User: The target is an HTH HARE-type domain-containing protein from Bacteroidota.

Target sequence: MVEKREYVKRLGVFLHQNGTTMSITELADHLKRNHFKTDSGADYEGGRGTYGFISTTYDWLVAQGQQAEADSVAKAFTKPDGSYAY

Starting nanobody, numbered sequentially: QVQLVESGGGSVQAGGSLRLSCAASGSISSDYSLGWYRQAPGKQRELVAAISDLGFTLYADFVKGRFTISRDNAKNTVYLQMNSLKPEDTAVYYCKAASLLLRPGRPVPQYWGQGTQVTVSS

Predicted structure:
Amino acid sequence: MVEKREYVKRLGVFLHQNGTTMSITELADHLKRNHFKTDSGADYEGGRGTYGFISTTYDWLVAQGQQAEADSVAKAFTKPDGSYAY
Amino acid sequence: QVQLVESGGGSVQAGGSLRLSCAASGSISSDYSLGWYRQAPGKQRELVAAISDLGFTLYADFVKGRFTISRDNAKNTVYLQMNSLKPEDTAVYYCKAASLLLRPGRPVPQYWGQGTQVTVSS
Repeated sequence: MVEKREYVKRLGVFLHQNGTTMSITELADHLKRNHFKTDSGADYEGGRGTYGFISTTYDWLVAQGQQAEADSVAKAFTKPDGSYAY
Repeated sequence: QVQLVESGGGSVQAGGSLRLSCAASGSISSDYSLGWYRQAPGKQRELVAAISDLGFTLYADFVKGRFTISRDNAKNTVYLQMNSLKPEDTAVYYCKAASLLLRPGRPVPQYWGQGTQVTVSS
């Protein structure tokens, strides 16, 4: 099992490279199905912790010098209104 | 350097099935995504299906439920099983490999096959 931020990085790059997005609800369900937990040990639920996780992943990637991956993550996930979740 | 060779294209009647294969030669690492795009005459190349290094799959809306993408990492091969084919699926189908390891200010390494013709008759 890859670390959860690395997982979302790879998913975000993949989505962006293929010109598509994933909703926050889909991301939360996907994380749950793959047994990823919030830092408090809870499941991700539609919106629970998921906005914060996208932001935390973005910041982590920038700190790693991976700006292009961070930008891909920022453009891969959407809110219910269709705008980017980051 | 990566070379991609498609096979399995051909002519089929509507409702039929084809299985496309794309073998990658050269150094394709586990951090490449693989996919299929298609281009009909006079149209832009469009995504059909893609599969990530972690096995996550994407399908274009028009093919969901009829096509299945899979990969065999031991053979460096990606497959597209196409069922319930329609005349509007007629196109050249291209295999694509793209690196998921990005570099600041640099183009993403990506490779395309030469394409394989799929023709679906009514």

Advisor: Every structure and binding outcome here is computed rather than measured.

User: In the starting binder, Ser52 rests on target Phe14, Leu58 lies against target Phe14, Leu15, Asn18 and Thr20, and Lys96 grazes target Gln17. Claim: S52R+L58P+K96R makes a better binder. Agree or disagree?

Advisor: Disagree; it is predicted to bind far worse, so the start remains the running best. No reliable pose emerges. Arginine may crowd target Phe14 and proline may distort the binder's CDR2 strand, but their effects cannot be separated.

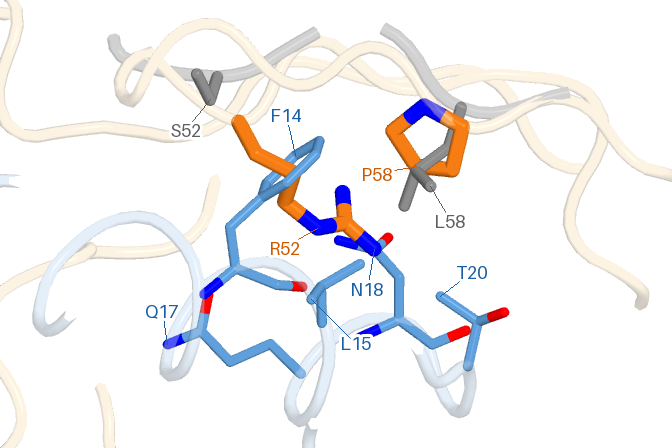
S52R+L58P overlaid on the earlier pose, with old side chains gray, new ones orange, and target Phe14, Leu15, Gln17, Asn18 and Thr20 blue. These views use one predicted model apiece and draw its polar contacts as dashes; a bond that most other predictions lack is treated as absent in the text.

User: Binder Ile51 skims target Phe14, Ser99 hydrogen-bonds through its backbone to target Gln17, and Leu100 covers target Val13 and Phe14. Does I51L+S99A+L100F make this a better binder?

Advisor: No, predicted binding is about the same. Binder Leu51 stays peripheral, and Ala99 keeps the bond, which needs no serine side chain. Binder Phe100 meets target Arg10 and Val13, while Leu102 loses its packing on target Val13, Ala68 and Glu69, so gains and losses may cancel.

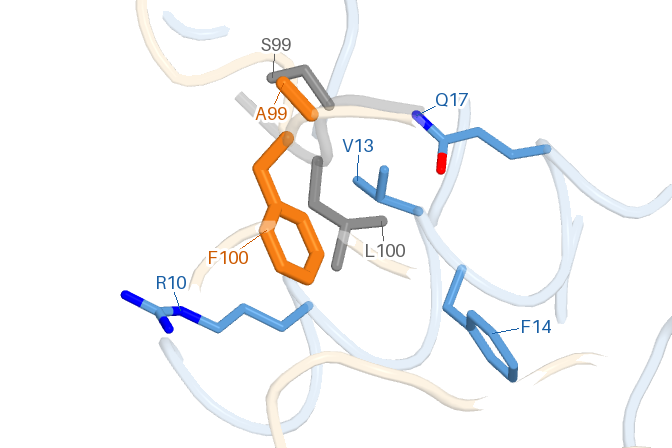
S99A+L100F beside target Arg10, Val13, Phe14 and Gln17.

User: Suppose the running best acquires L58Y+L100I+L101T, replacing two leucines that touch target Phe14 and a third, Leu101, that brushes target Glu69. Which direction does binding move?

Advisor: Probably nowhere; the prediction stays flat. Binder Tyr58 touches target Phe14 and hydrogen-bonds to target Thr20, perhaps offsetting lost contact with Leu15 and Asn18. Binder Ile100 leans on target Arg10 and Val13, and Thr101 has no lasting contact.

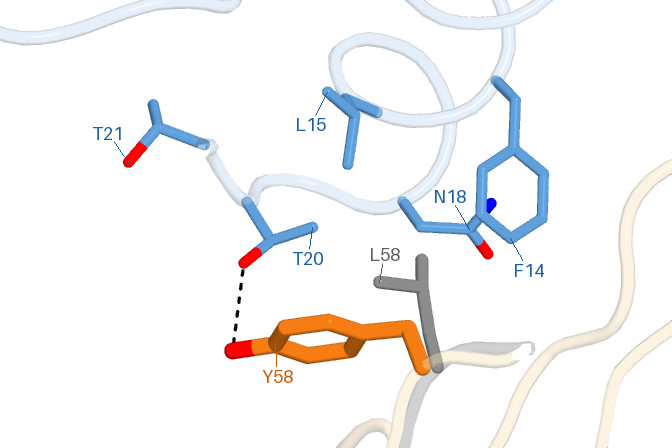
L58Y beside target Phe14, Leu15, Asn18 and Thr20.

User: Binder Ser33 in CDR1, and Ala50 and Leu58 in CDR2, all touch target Phe14. Can S33G+A50L+L58D out-bind the running best?

Advisor: No, it is predicted to fall short, and its placement is uncertain. Aspartate puts a charge against a largely nonpolar patch, which is probably costly, and leucine may be too large for binder position 50.

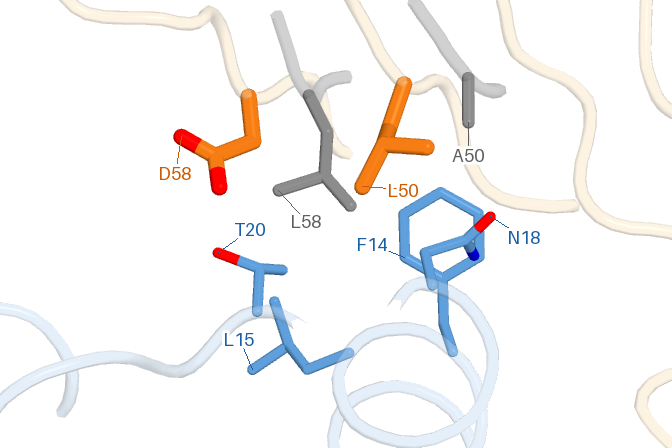
A50L+L58D near target Phe14, Leu15, Asn18 and Thr20.

User: Binder Ser30 in CDR1 has no steady contact, and Val108 in CDR3 only just reaches target Gln17. Does S30K+V108P help or hurt?

Advisor: Neither, by the prediction. Binder Lys30 finds no partner and Pro108 stays marginal, which may explain the tolerance. The backbone hydrogen bond from binder Leu102 to target Glu69 disappears without evident cost.

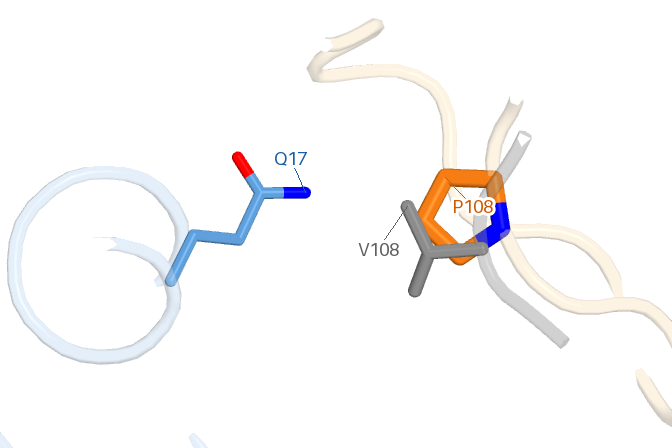
V108P next to target Gln17.

User: Binder Ala50, Ser52 and Leu100 all border target Phe14. Is the A50V+S52D+L100G variant worse at binding than the running best?

Advisor: Yes, it is predicted to be far worse, with no dependable pose. Plausibly, valine crowds the target's ring, aspartate sets a charge beside it, and glycine removes packing while loosening CDR3.

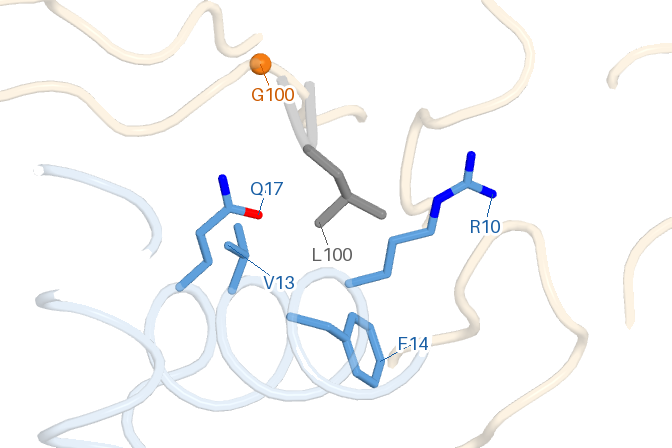
L100G overlaid on the earlier pose, with target Arg10, Val13, Phe14 and Gln17.

User: Binder Phe56 nestles among target Leu11, Phe14, Met22 and His30. Binder Lys96 grazes target Gln17, and Leu100 covers target Val13 and Phe14. Claim: F56V+K96N+L100D beats the running best. Agree or disagree?

Advisor: Disagree; modelled binding is worse. Binder Val56 reaches only target Phe14 and His30, Asn96 has no steady contact, and Asp100 merely skims target Val13, Phe14 and Gln17. Lost hydrophobic packing in both loops is the likely cause.

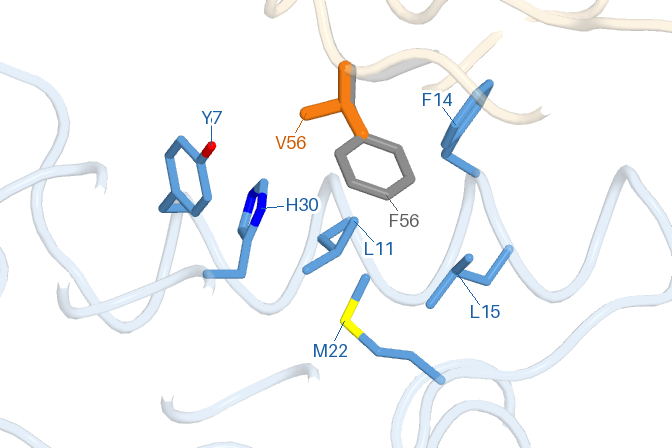
F56V among target Leu11, Phe14, Met22 and His30.

User: Binder Phe56 and Leu58 together cover Leu11, Phe14 and Leu15 on a target helix. Does F56R+L58Q make this a better binder?

Advisor: No, a far worse one in the prediction. Its contacts cannot be read with confidence, but charged and polar side chains probably suit this greasy helix face poorly.

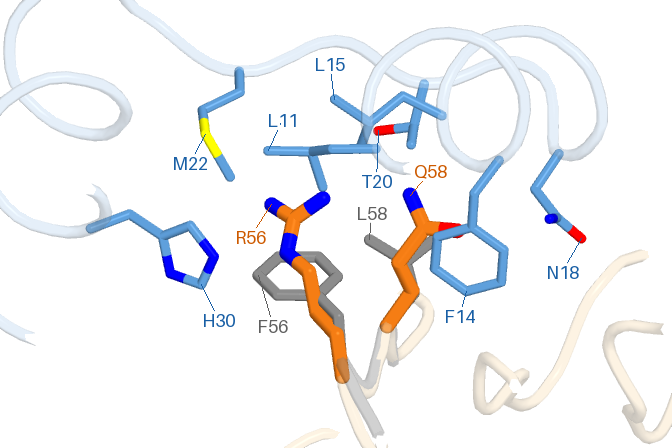
F56R+L58Q overlaid on the earlier pose, with target Leu11, Phe14, Leu15 and His30.

User: Binder Ala50 touches target Phe14, and Asp53 forms a salt bridge with target Arg10. If the running best acquires A50V+D53M, which way does binding move?

Advisor: Downward, the prediction says, and no trustworthy pose results. Methionine cannot form the salt bridge, and valine adds bulk beside the target's ring. Either could be responsible.

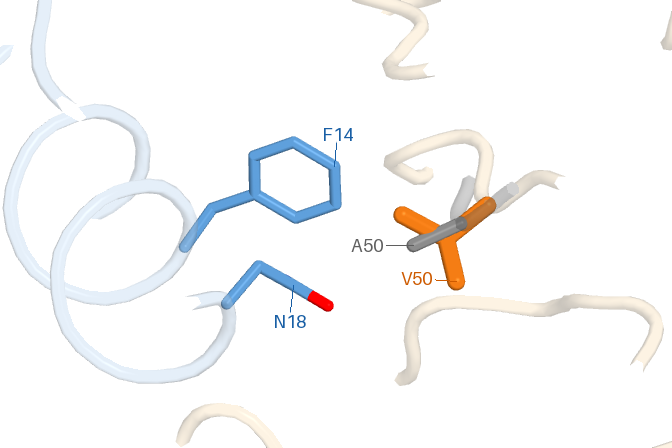
A50V beside target Phe14 and Asn18.

User: In the binder's CDR3, Ala98 hardly reaches target Gln17, while Leu100 sits on target Val13 and Phe14. Can A98W+L100Q out-bind the running best?

Advisor: Yes, it is predicted to, and it becomes the running best. Binder Trp98 hydrogen-bonds to target Gln17, while Gln100 bonds to the backbone of target Arg10 and rests on target Val13. These bonds may outweigh two that are lost, from binder Tyr37 to target Asn18 and from binder Leu102 to target Glu69. Neither change can take the credit alone.

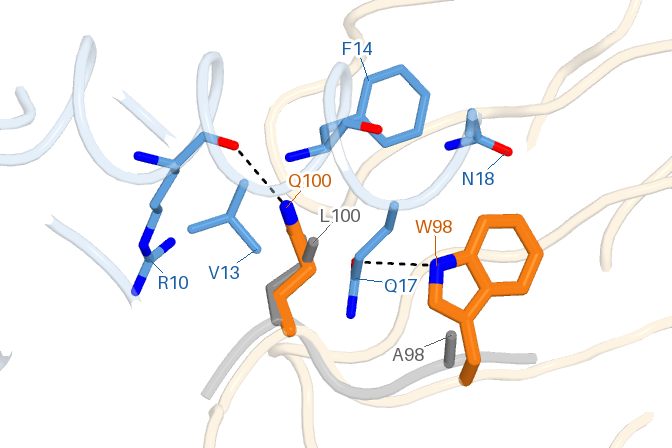
A98W+L100Q beside target Arg10, Val13, Phe14 and Gln17.

User: Binder Ser52 touches target Phe14, Asp53 pairs with target Arg10, and Leu58 now contacts target Phe14, Asn18 and Thr20. Does adding S52K+D53E+L58Y help or hurt?

Advisor: It hurts predicted binding badly, leaving no credible pose. Binder Tyr58 is tolerated in an earlier variant and Glu53 keeps the charge, so suspicion falls mainly on the long, charged Lys52 beside target Phe14.

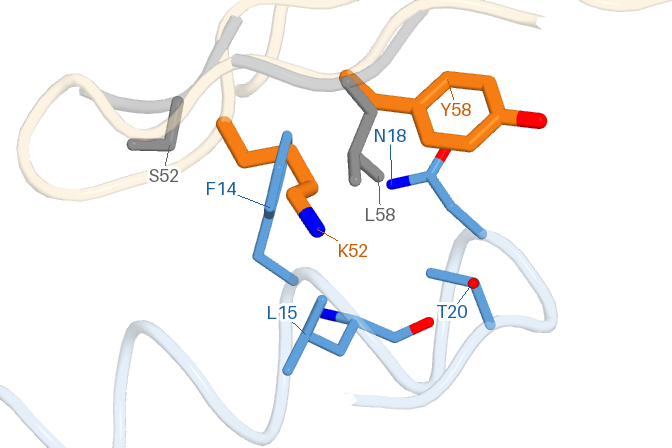
S52K+L58Y overlaid on the earlier pose, with target Phe14, Leu15, Asn18 and Thr20.

User: Binder Ala50 meets target Phe14, and Gln100 engages target Val13 and the Arg10 backbone. Is A50N+Q100V worse at binding than the running best?

Advisor: Yes, it is computed to be worse. Binder Asn50 still touches target Phe14 and adds a hydrogen bond to target Asn18, but Val100 only brushes target Val13 and Gln17. The new bond may not repay the lost glutamine contacts or the cost of burying a larger, polar group.

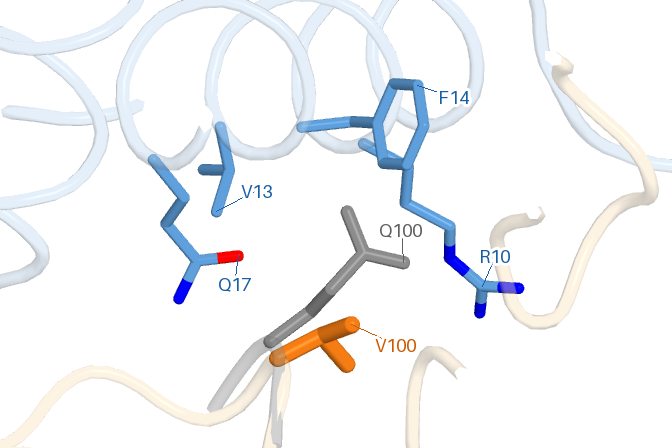
Q100V near target Arg10, Val13, Phe14 and Gln17.

User: Binder Asp53 pairs with target Arg10, and Phe56 lies against target Leu11, Phe14 and His30. Claim: D53T+F56E binds better than the running best. Agree or disagree?

Advisor: Disagree; it is expected to bind far worse, and its pose is unresolved. Threonine gives up the salt bridge, and glutamate probably cannot replace an aromatic ring in this mostly nonpolar site.

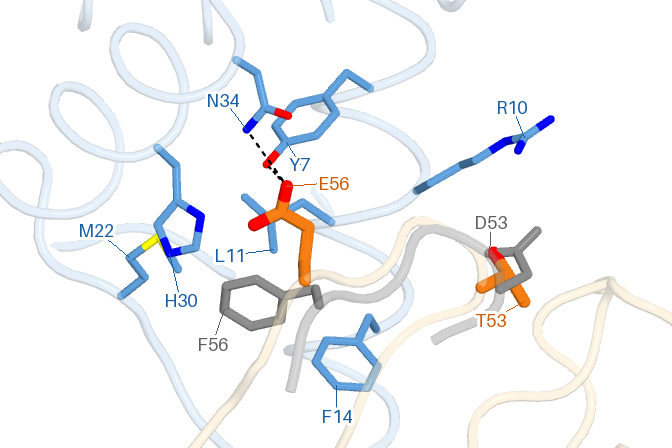
D53T+F56E among target Arg10, Leu11, Phe14 and His30.

User: Binder Asp31 has no stable contact, Leu54 lies on target Tyr7 and Arg10, and Leu58 on target Phe14, Asn18 and Thr20. Does D31N+L54M+L58V make this a better binder?

Advisor: Yes, in the prediction it does, and all three changes carry forward. Binder Met54 and Val58 keep the same partners, and Asn31 still has none. Binder Asp53 loses its salt bridge, and Gln100 loses its bond to target Arg10 and its packing on target Val13. The contacts do not explain the gain, though a subtly better hydrophobic fit is possible.

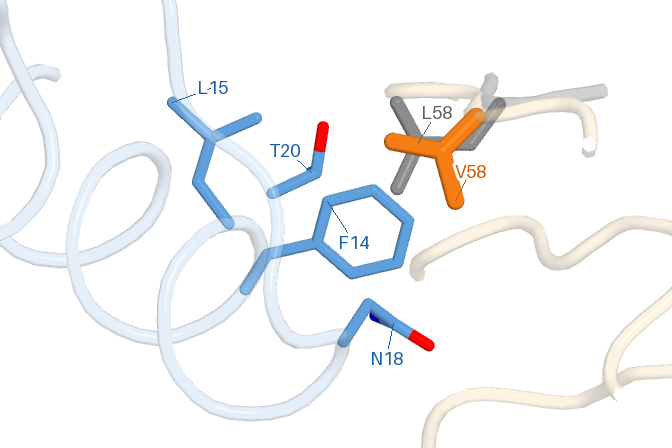
L58V beside target Phe14, Leu15, Asn18 and Thr20.

User: Binder Ala50 abuts target Phe14, and Val108 grazes target Gln17. If the running best takes on A50V+V108I, where does binding go?

Advisor: Most likely downward, according to the model. Binder Val50 and Ile108 keep those contacts, but Ser33 comes off target Phe14 and Val58 off target Asn18. Since position 108 is peripheral and tolerates proline, the likelier cause is Val50 displacing its neighbours.

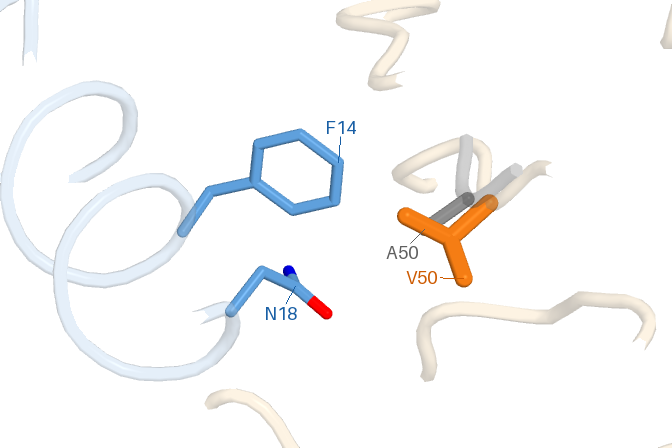
A50V with target Phe14 and Asn18.

User: Binder Ala50 still meets target Phe14, while Gln100 now only skims target Arg10, Val13, Phe14 and Gln17. Can A50Y+Q100V out-bind the running best?

Advisor: No, it is predicted to fall far short, with no convincing pose. Tyrosine probably overfills the space beside target Phe14, although binder Val100 may contribute too.

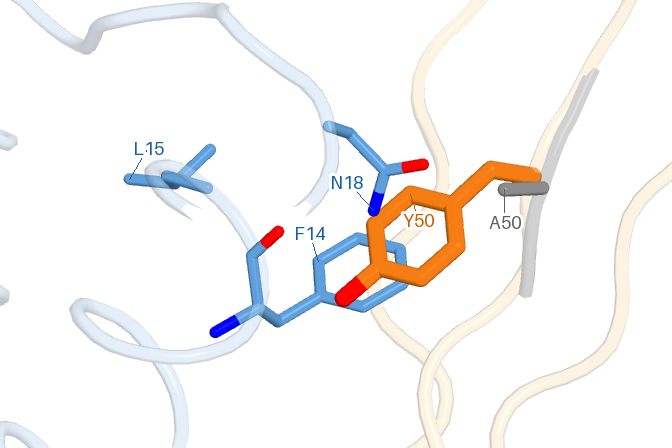
A50Y overlaid on the earlier pose, with target Phe14, Leu15 and Asn18.

User: Which design is best overall?

Advisor: The one carrying D31N+L54M+L58V+A98W+L100Q. It is predicted to bind far better than the start, with moderate confidence in its interface.

Final sequence: QVQLVESGGGSVQAGGSLRLSCAASGSISSNYSLGWYRQAPGKQRELVAAISDMGFTVYADFVKGRFTISRDNAKNTVYLQMNSLKPEDTAVYYCKAWSQLLRPGRPVPQYWGQGTQVTVSS

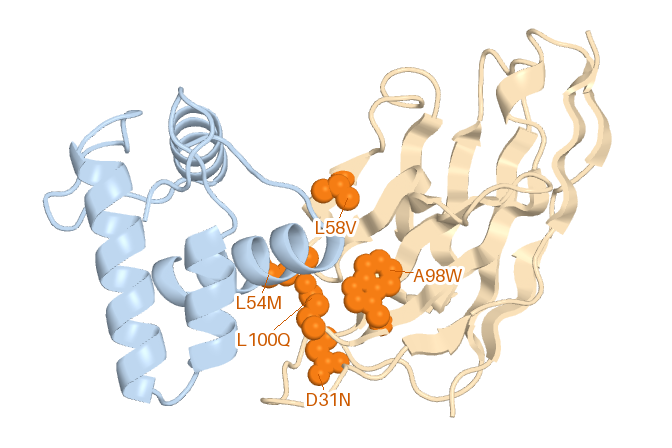
The final complex, with the target pale blue, the binder pale orange and side chains that differ from the start as orange spheres.

User: What does this target want from a binder?

Advisor: The predictions favor a close fit around target Phe14, with small binder residues at Ser33, Ala50 and Ser52, an aromatic at Phe56 and a hydrophobic residue such as Val58. Binder Met54 and Phe56 extend the packing to target Tyr7 and Arg10, and Phe56 also reaches target Leu11 and His30.

In the binder's CDR3, they favor hydrogen bonds from Trp98 and the Ser99 backbone to target Gln17, and nonpolar Leu102 against target Val13, Ala68 and Glu69. Glutamine is the preferred partner change at position 100, though its final contacts are slight. The salt bridge to target Arg10 appears dispensable.

They disfavor anything larger than alanine at binder position 50, charge at 52, loss of the ring at 56, proline, aspartate or glutamine at 58, and glycine, aspartate or valine at 100. Every variant combines changes, so each of these preferences remains an inference.